# Mutating a nanobody against a short-chain dehydrogenase

The target was a short-chain dehydrogenase.

Target sequence: MTDRRIAVVTGASSGIGRAVARDLAQRGAHVVAAGRRAEQLKELAAEVATAPGRTVPVAGDITLAGHTEELLATAELEWGPADVFVAAAGQGLPGTVLGSDPERWEQLVEVNYLAMLRQLRVVAAEFRERAEADDGARARDIVVIGSTAGRQVSAANPVYGSTKFAVHSLVEALRQEVCRHNIRVTLIEPGFVRSGFQEAAGYDTAWFEAIAEENGPLLVPEDVAEVVGYVIGRPMHVHLDDIRLRPTRQRV

Starting nanobody, numbered sequentially rather than by an antibody scheme: QVQLQESGGGLVQPGGSLRLSCAASGFSYSLLVMNWVRQAPEKGLEWVSAITYLGILKYYKDSVKGRFTVSRDNAKNTLYLQMNSLKPEDAAQYYCAKGPRRRSLNFDYRGQGTQVTVSS

Co-folded model of the target and the binder:
């Protein structure tokens, strides 16, 4: 078994992706930390500069052709082929079918679904080829950050939720497609997480704080990151393939 | 089957230019990191240049920096090396190669090479 993981983490400039990148570096993984905000990624790399694992920031847009390949190439050039991919990039969208802003629908689908599908295809193909070359002698991990809004309809944001339902379907399908190559495709489904995600998506601040008061304490990104680290650290034959976590007081 | 085919070598005078090409075929996935390496007679392999998938990162051996430019065209699965201001010490068999990590000489795949000769 290899002693050190080589990870690509998307959405790493903030929130869950940032916490995952930080946690993996502290556990000794080498990390390509990817996201749109170059300065935030540089700050992350500086935060973990003394960690056992090295971190390289790569700014870019996950919707652009070739970006996922460039992330994998960066890992390979710096340390060797990646064996962990964490897909934590995503956007929120408040509102219902009747109430959400239609001008934001296409970007939501492009980021949450189409870019995800393209990423999964690129990463799974690379991991499968590497697994064929080494006869599946080591585990490789694809971790996708889903949502409880992709498991049960969320009345407040069902348009966003529909993209998560679609992603959950893709993740299970891909898991089945590649599992015989010792590639573990894992779905992590958090409930409410306190981060900048809600403000960036345009959720009403008073509404969200009421949710936090009623359901809190909410998860923090580090709670999710800890689960990611645990899952990829299991022995090769053990797969925790679908993990749902919530603030304890969150009923739905 | 994976195949890498180099071309564009030839005889050139010192100070001249050549453009090498490497056509890749037989891969079922994208070529992530590509390299140019060279071997002069009775010498070992020497790494020359590397490029990532989109070319955002390009690296060069110090002795060729500023004179050589690596590029790639992913639609054609082709890697290029533009060599300017050629010197006699650049004469070698030039190979394109997939991998290695951290510019080691343990390549996953390597082509048959193309000869570059520099003579006055």

All structures and outcomes here were computed, not measured at the bench.

## Variant 1: L32->P, L54->Q, L57->V

Between this variant and the reference (the starting design), the better predicted binder was the reference, by far. Binder L32 in CDR1 had nestled against target E69, L72, A73 and E126. In CDR2, L54 had met target G66 and E70, and L57 target T74 and L77. The variant had no reliable pose, so lost leucine packing was only a plausible explanation.

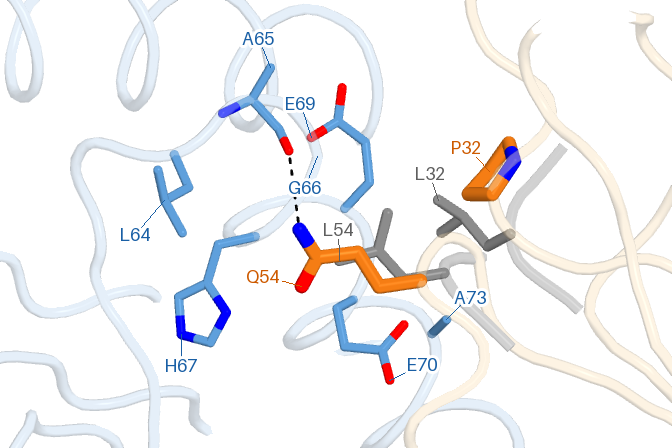
Binder L54->Q and L32->P near target G66, E69, E70 and A73, with old side chains gray, new ones orange and target residues blue. In every panel, a dashed line is a polar contact in that particular model; a bond that most other predictions lack is treated as absent in the text.

## Variant 2: S28->K, L32->W

The predicted outcome for target engagement was a large loss. Binder S28 had only grazed target E129, whereas binder L32 had been well packed. Tryptophan may have been too bulky there, but the variant could not be placed well enough to tell.

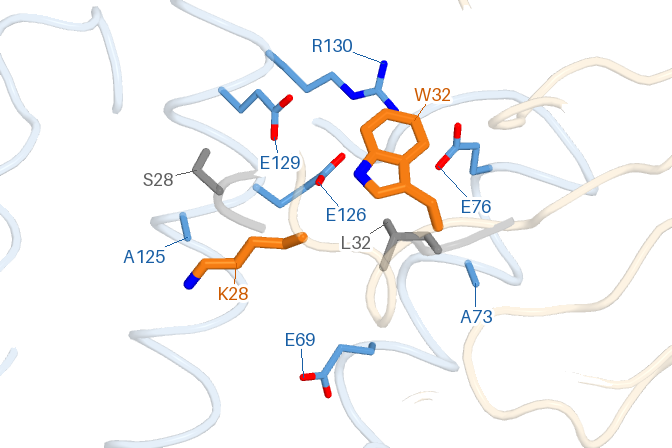
Binder L32->W and S28->K, overlaid on the reference pose, near target E69, A73, E126 and E129.

## Variant 3: Y29->H, V33->W, R102->W

With these mutations, the binder was predicted to hold the target far less firmly. Binder H29 still touched target E129 but lacked tyrosine's hydrogen bond, while W33 kept valine's target partners, A73, E76 and L77. In CDR3, W102 gave up a backbone hydrogen bond to target L77 and packing against E78 and W79. Binder L57 also left target L77, perhaps because W33 crowded that patch.

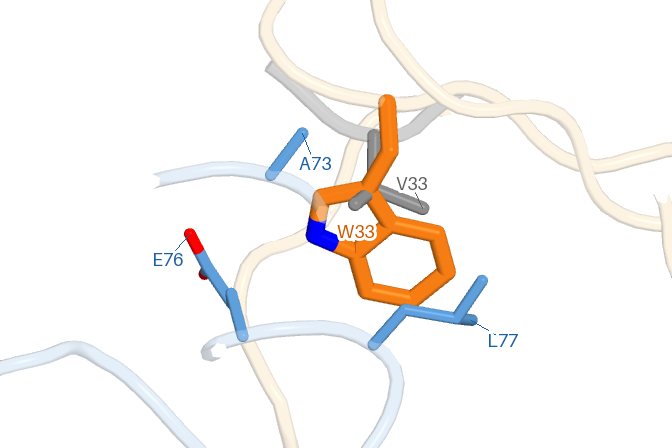
Binder V33->W beside target A73, E76 and L77.

## Variant 4: L32->V, L54->N, D108->P

Modelled binding moved sharply downward from the reference. Valine shortened binder residue 32, asparagine made 54 polar, and proline removed the CDR3 charge that had paired with target R130. Any of these could have mattered, and no dependable pose emerged.

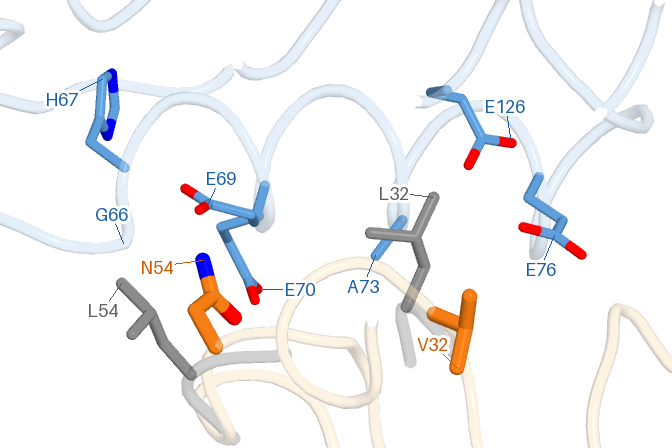
Binder L32->V and L54->N, overlaid on the reference pose, near target G66, E69, E70 and A73.

## Variant 5: Y29->F, A50->S, Y59->I

This variant showed greatly reduced predicted binding. Binder Y29 had hydrogen-bonded to target E129, presumably through the hydroxyl that phenylalanine lacks. Binder Y59 had leaned on target L77, which binder A50 just brushed. Both patches may have suffered, though the new contacts were unresolved.

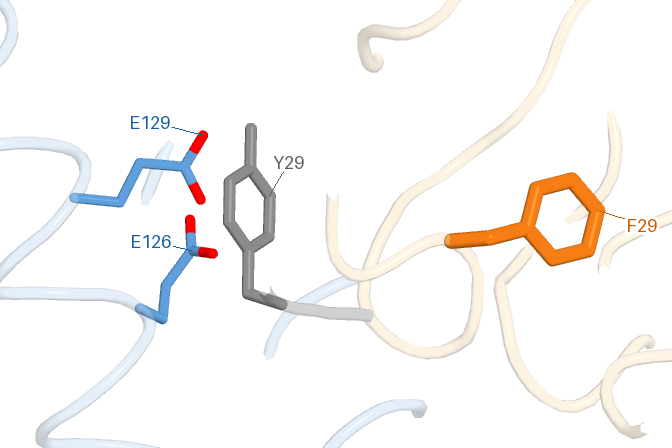
Binder Y29->F, overlaid on the reference pose, near target E126 and E129.

## Variant 6: L32->M, V33->L, Y53->W

As I read the prediction, this was a large loss for binding. Binder L32 and V33 had shared target A73, while binder Y53 had covered target G66 and E69. The replacements were all hydrophobic, yet no convincing pose resulted, suggesting that shape mattered as well as greasiness.

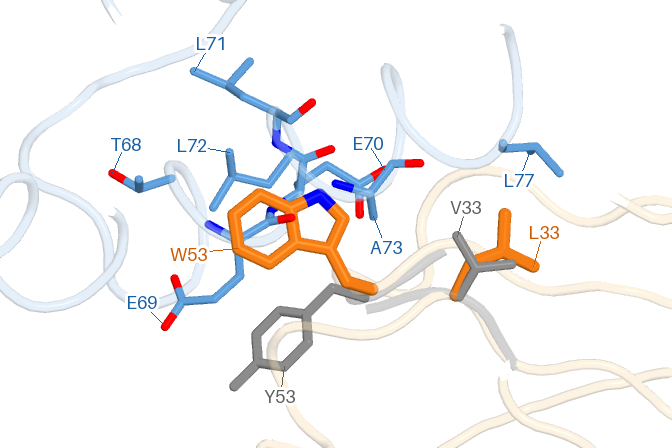
Binder Y53->W and V33->L, overlaid on the reference pose, near target E69, E70, A73 and L77.

## Variant 7: V33->W, Y53->R

Of the two designs, the reference was much the better predicted binder. Arginine at binder 53 offered a complementary charge for target E69 and E70, but removed a packed ring. Tryptophan added bulk where binder V33 had fitted against the target helix. With the pose uncertain, neither effect could be confirmed.

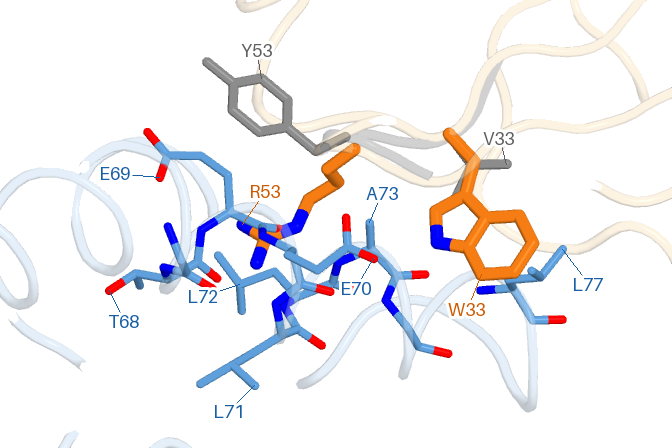
Binder Y53->R and V33->W, overlaid on the reference pose, near target E69, E70, A73 and L77.

## Variant 8: L32->Y, R101->K, D108->W

The computed result for engagement was a steep loss. Binder R101 had rested on target W79 and G80, and binder D108 had formed a salt bridge with target R130. Tyrosine may also have overfilled the space around binder L32, but there was no trustworthy pose to check.

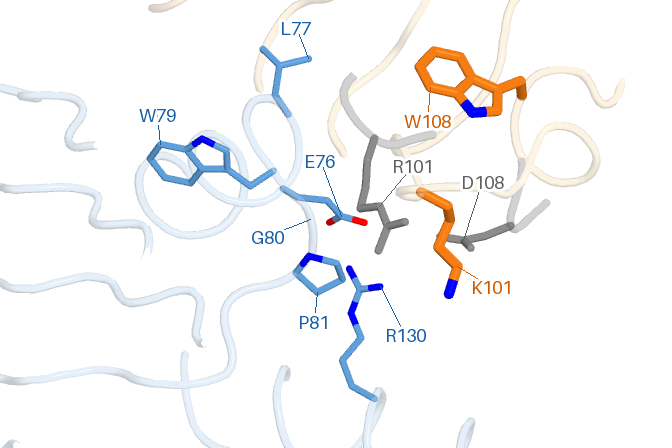
Binder R101->K and D108->W near target E76, W79, G80 and R130.

## Variant 9: Y29->R, L32->R, Y53->K

Carrying these mutations, the binder was expected to grip much less firmly. All three positions had touched target glutamates, including E69 and E129, yet the variant found no clear placement. I inferred that opposite charge alone could not replace the packing of leucine and tyrosine.

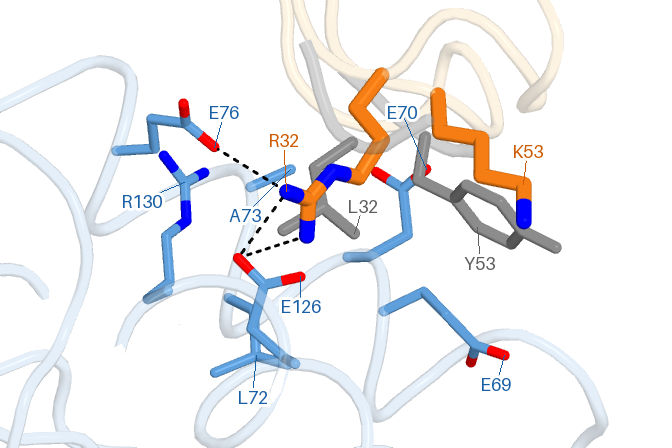
Binder L32->R and Y53->K near target E69, E70, A73 and E126.

## Variant 10: Y29->M, L32->Y, Y53->R

Predicted binding fell far below the reference. The mutations removed binder Y29's hydrogen-bond donor for target E129, enlarged binder residue 32, and took away the ring lying on target G66 and E69. The pose was too uncertain to show what replaced those contacts.

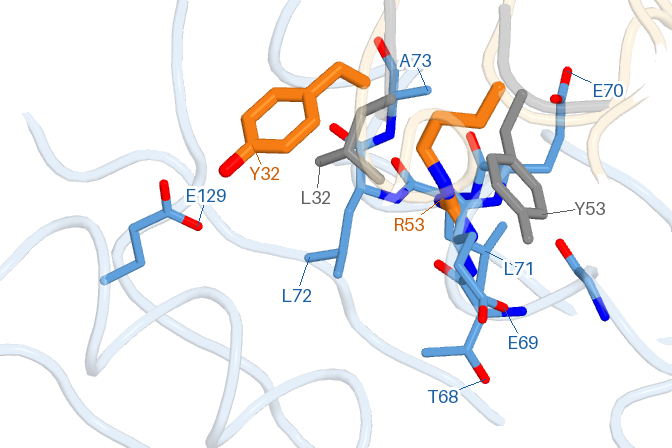
Binder Y53->R and L32->Y, overlaid on the reference pose, near target G66, E69, L72 and A73.

## Variant 11: L32->N, T52->K

The variant showed much weaker computed binding. Binder T52 had hydrogen-bonded to target E70 while fitting against A73 and L77. Lysine may have been too long for that job, and asparagine too polar to replace binder L32. No credible pose was available to test either idea.

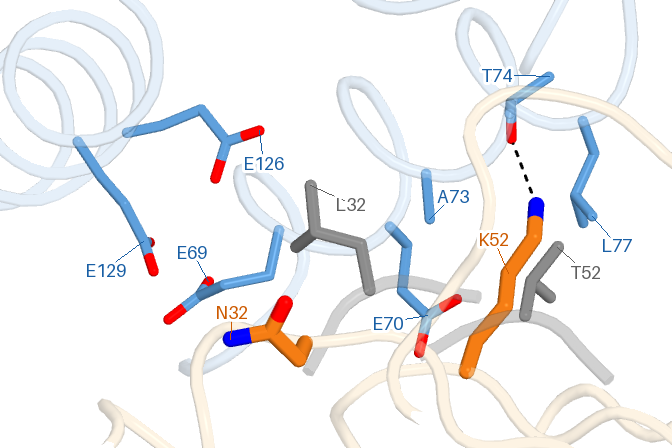
Binder T52->K and L32->N near target E69, E70, A73 and L77.

## Variant 12: G99->L, P100->K, D108->Y

I read these CDR3 mutations as a gain for predicted binding. Binder D108 had paired with target R130 but also sat near the like-charged target E76. Y108 instead hydrogen-bonded to target R130 and packed against R130 and A133, plausibly adding surface while relieving repulsion.

Binder L99 and K100 made only glancing contacts, and binder R102 gained a hydrogen bond to the backbone of target L77. Replacing glycine and proline may have reshaped the loop, so Y108 could not take sole credit. This variant became the reference.

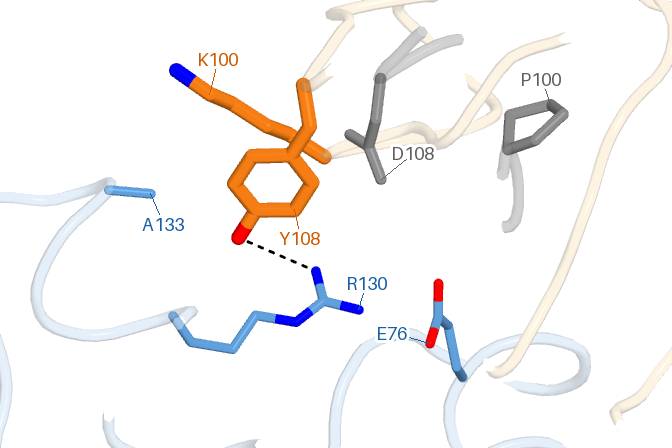
Binder D108->Y and P100->K near target E76, R130 and A133.

## Variant 13: L54->H, Y59->K

Between the new reference and this variant, the better modelled binder was the reference. Binder H54 gained a hydrogen bond to the backbone of target A65 but lost leucine's packing against E70. Binder K59 stayed on target L77 and exchanged tyrosine's hydrogen bond to E78 for a salt bridge, while binder L57 traded target T74 for E78. The new polar contacts apparently did not repay what was lost.

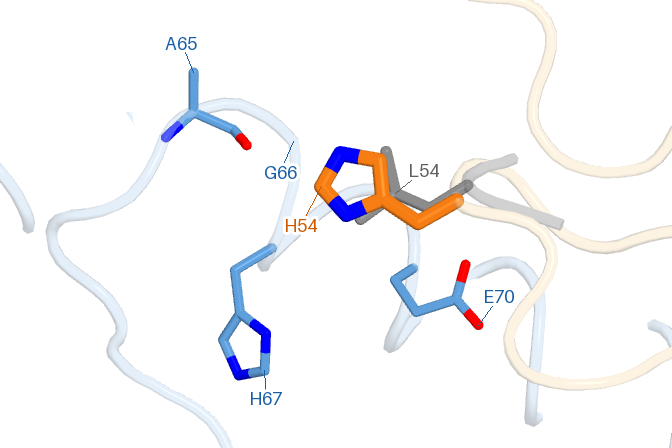
Binder L54->H near target A65, G66, H67 and E70.

## Variant 14: Y29->K, I56->G

With this pair, the binder was predicted to hold the target more firmly. Binder K29 replaced tyrosine's hydrogen bond to target E129 with salt bridges to E126 and E129, a natural match for that acidic patch. Binder G56 exchanged isoleucine's packing against target E70 for a backbone hydrogen bond, perhaps helped by glycine's flexibility.

Binder A50 also settled against target L77, and binder L57 against target E78. Neither mutation was tested alone, and both were carried into the new reference.

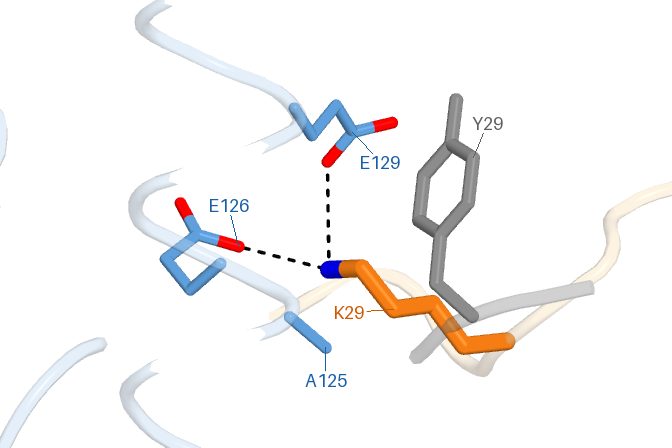
Binder Y29->K near target A125, E126 and E129.

## Variant 15: Y53->A, Y59->L, L99->P

Computed binding dropped steeply relative to that reference. Binder A53 kept its backbone hydrogen bond to target E70 and contact with E69, but no longer reached G66. Binder L59 retained target L77 while losing tyrosine's packing and hydrogen bond at E78. Binder P99 made no lasting contact, and binder L57 left target T74. Added packing by binder R102 and Y108 evidently did not compensate.

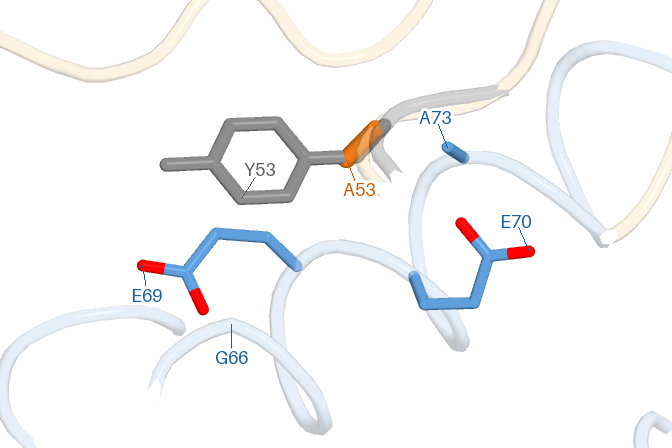
Binder Y53->A near target G66, E69, E70 and A73.

## Variant 16: K29->A, L57->W, Y59->S

The predicted effect on engagement was a large loss. Binder A29 lost the salt bridges to target E126 and E129, and binder S59 let go of target L77 and E78. Binder W57 reached target V56 and V58 but left E78, while binder V33 and A50 came off target L77. The extra reach seemed a poor trade for the disrupted central cluster and missing charge pairs.

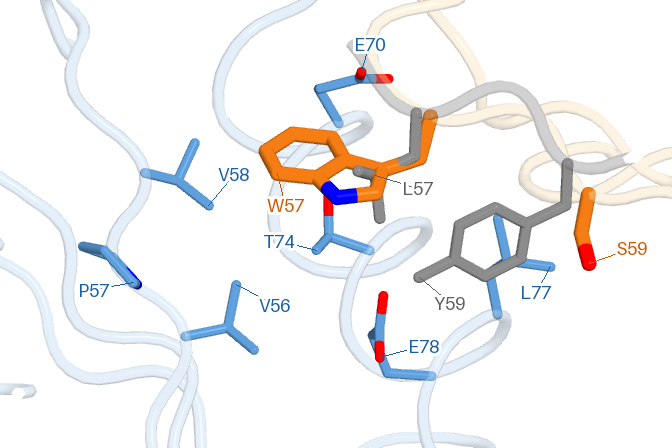
Binder L57->W and Y59->S near target V56, V58, T74, L77 and E78.

## Variant 17: M34->L, R101->N, Y108->W

This variant showed improved predicted binding. In the current reference, binder Y108 only skimmed target R130 and A133, whereas the larger W108 packed against both and against target E129. Binder K29 also gained packing with target E126. Binder positions 34 and 101 had no persistent target contact before or after, making tryptophan the likeliest contributor, though it was not isolated. All three mutations were kept.

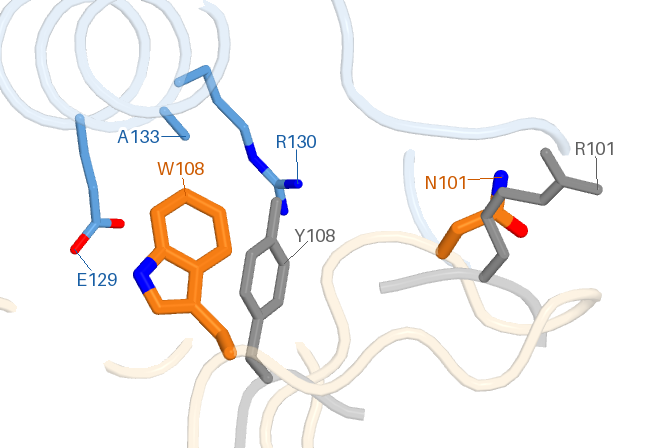
Binder Y108->W and R101->N with target E129, R130 and A133.

## The resulting design

Variant 17 was the best overall, with far better predicted binding than the start. It carried Y29->K, M34->L, I56->G, G99->L, P100->K, R101->N and D108->W, the last by way of tyrosine.

Final sequence: QVQLQESGGGLVQPGGSLRLSCAASGFSKSLLVLNWVRQAPEKGLEWVSAITYLGGLKYYKDSVKGRFTVSRDNAKNTLYLQMNSLKPEDAAQYYCAKLKNRRSLNFWYRGQGTQVTVSS

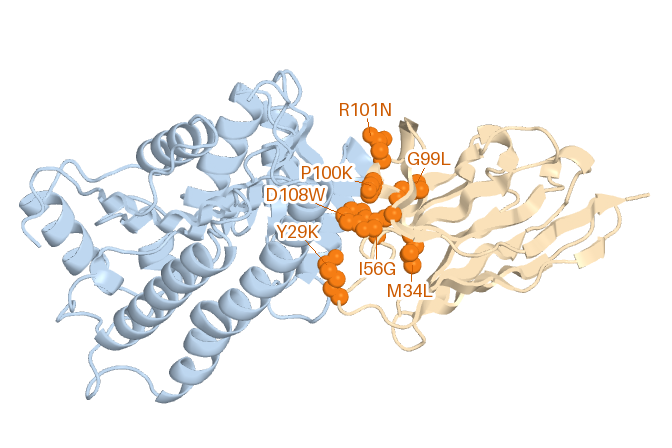
The whole final complex, with the target pale blue, the binder pale orange and side chains that differ from the start as orange spheres.

## What this target wanted from a binder

The predictions favored a close, largely hydrophobic fit along the target helix from E69 to E78. Binder L32, V33 and L57 supplied aliphatic packing, Y53 and L54 covered target G66, and binder Y59 combined packing against target L77 with a hydrogen bond to E78. Target E70 took hydrogen bonds from binder T52 and the backbones of Y53, L54 and G56, while binder R102 bonded to the backbone of target L77.

Around target E126 to A133, the predictions favored lysine at binder 29 and a large aromatic at 108, supported by a salt bridge from binder K98 to target E129. Context mattered, since W108 also appeared in a poor variant alongside L32->Y and R101->K.

The predictions disfavored combinations that replaced binder L32, enlarged V33, or removed Y53 or Y59, even when the substitutes offered positive charge to this acidic surface. Because mutations always came in groups, these were patterns rather than single-residue rules. The favored designs preserved the central packing and added contacts at its edges.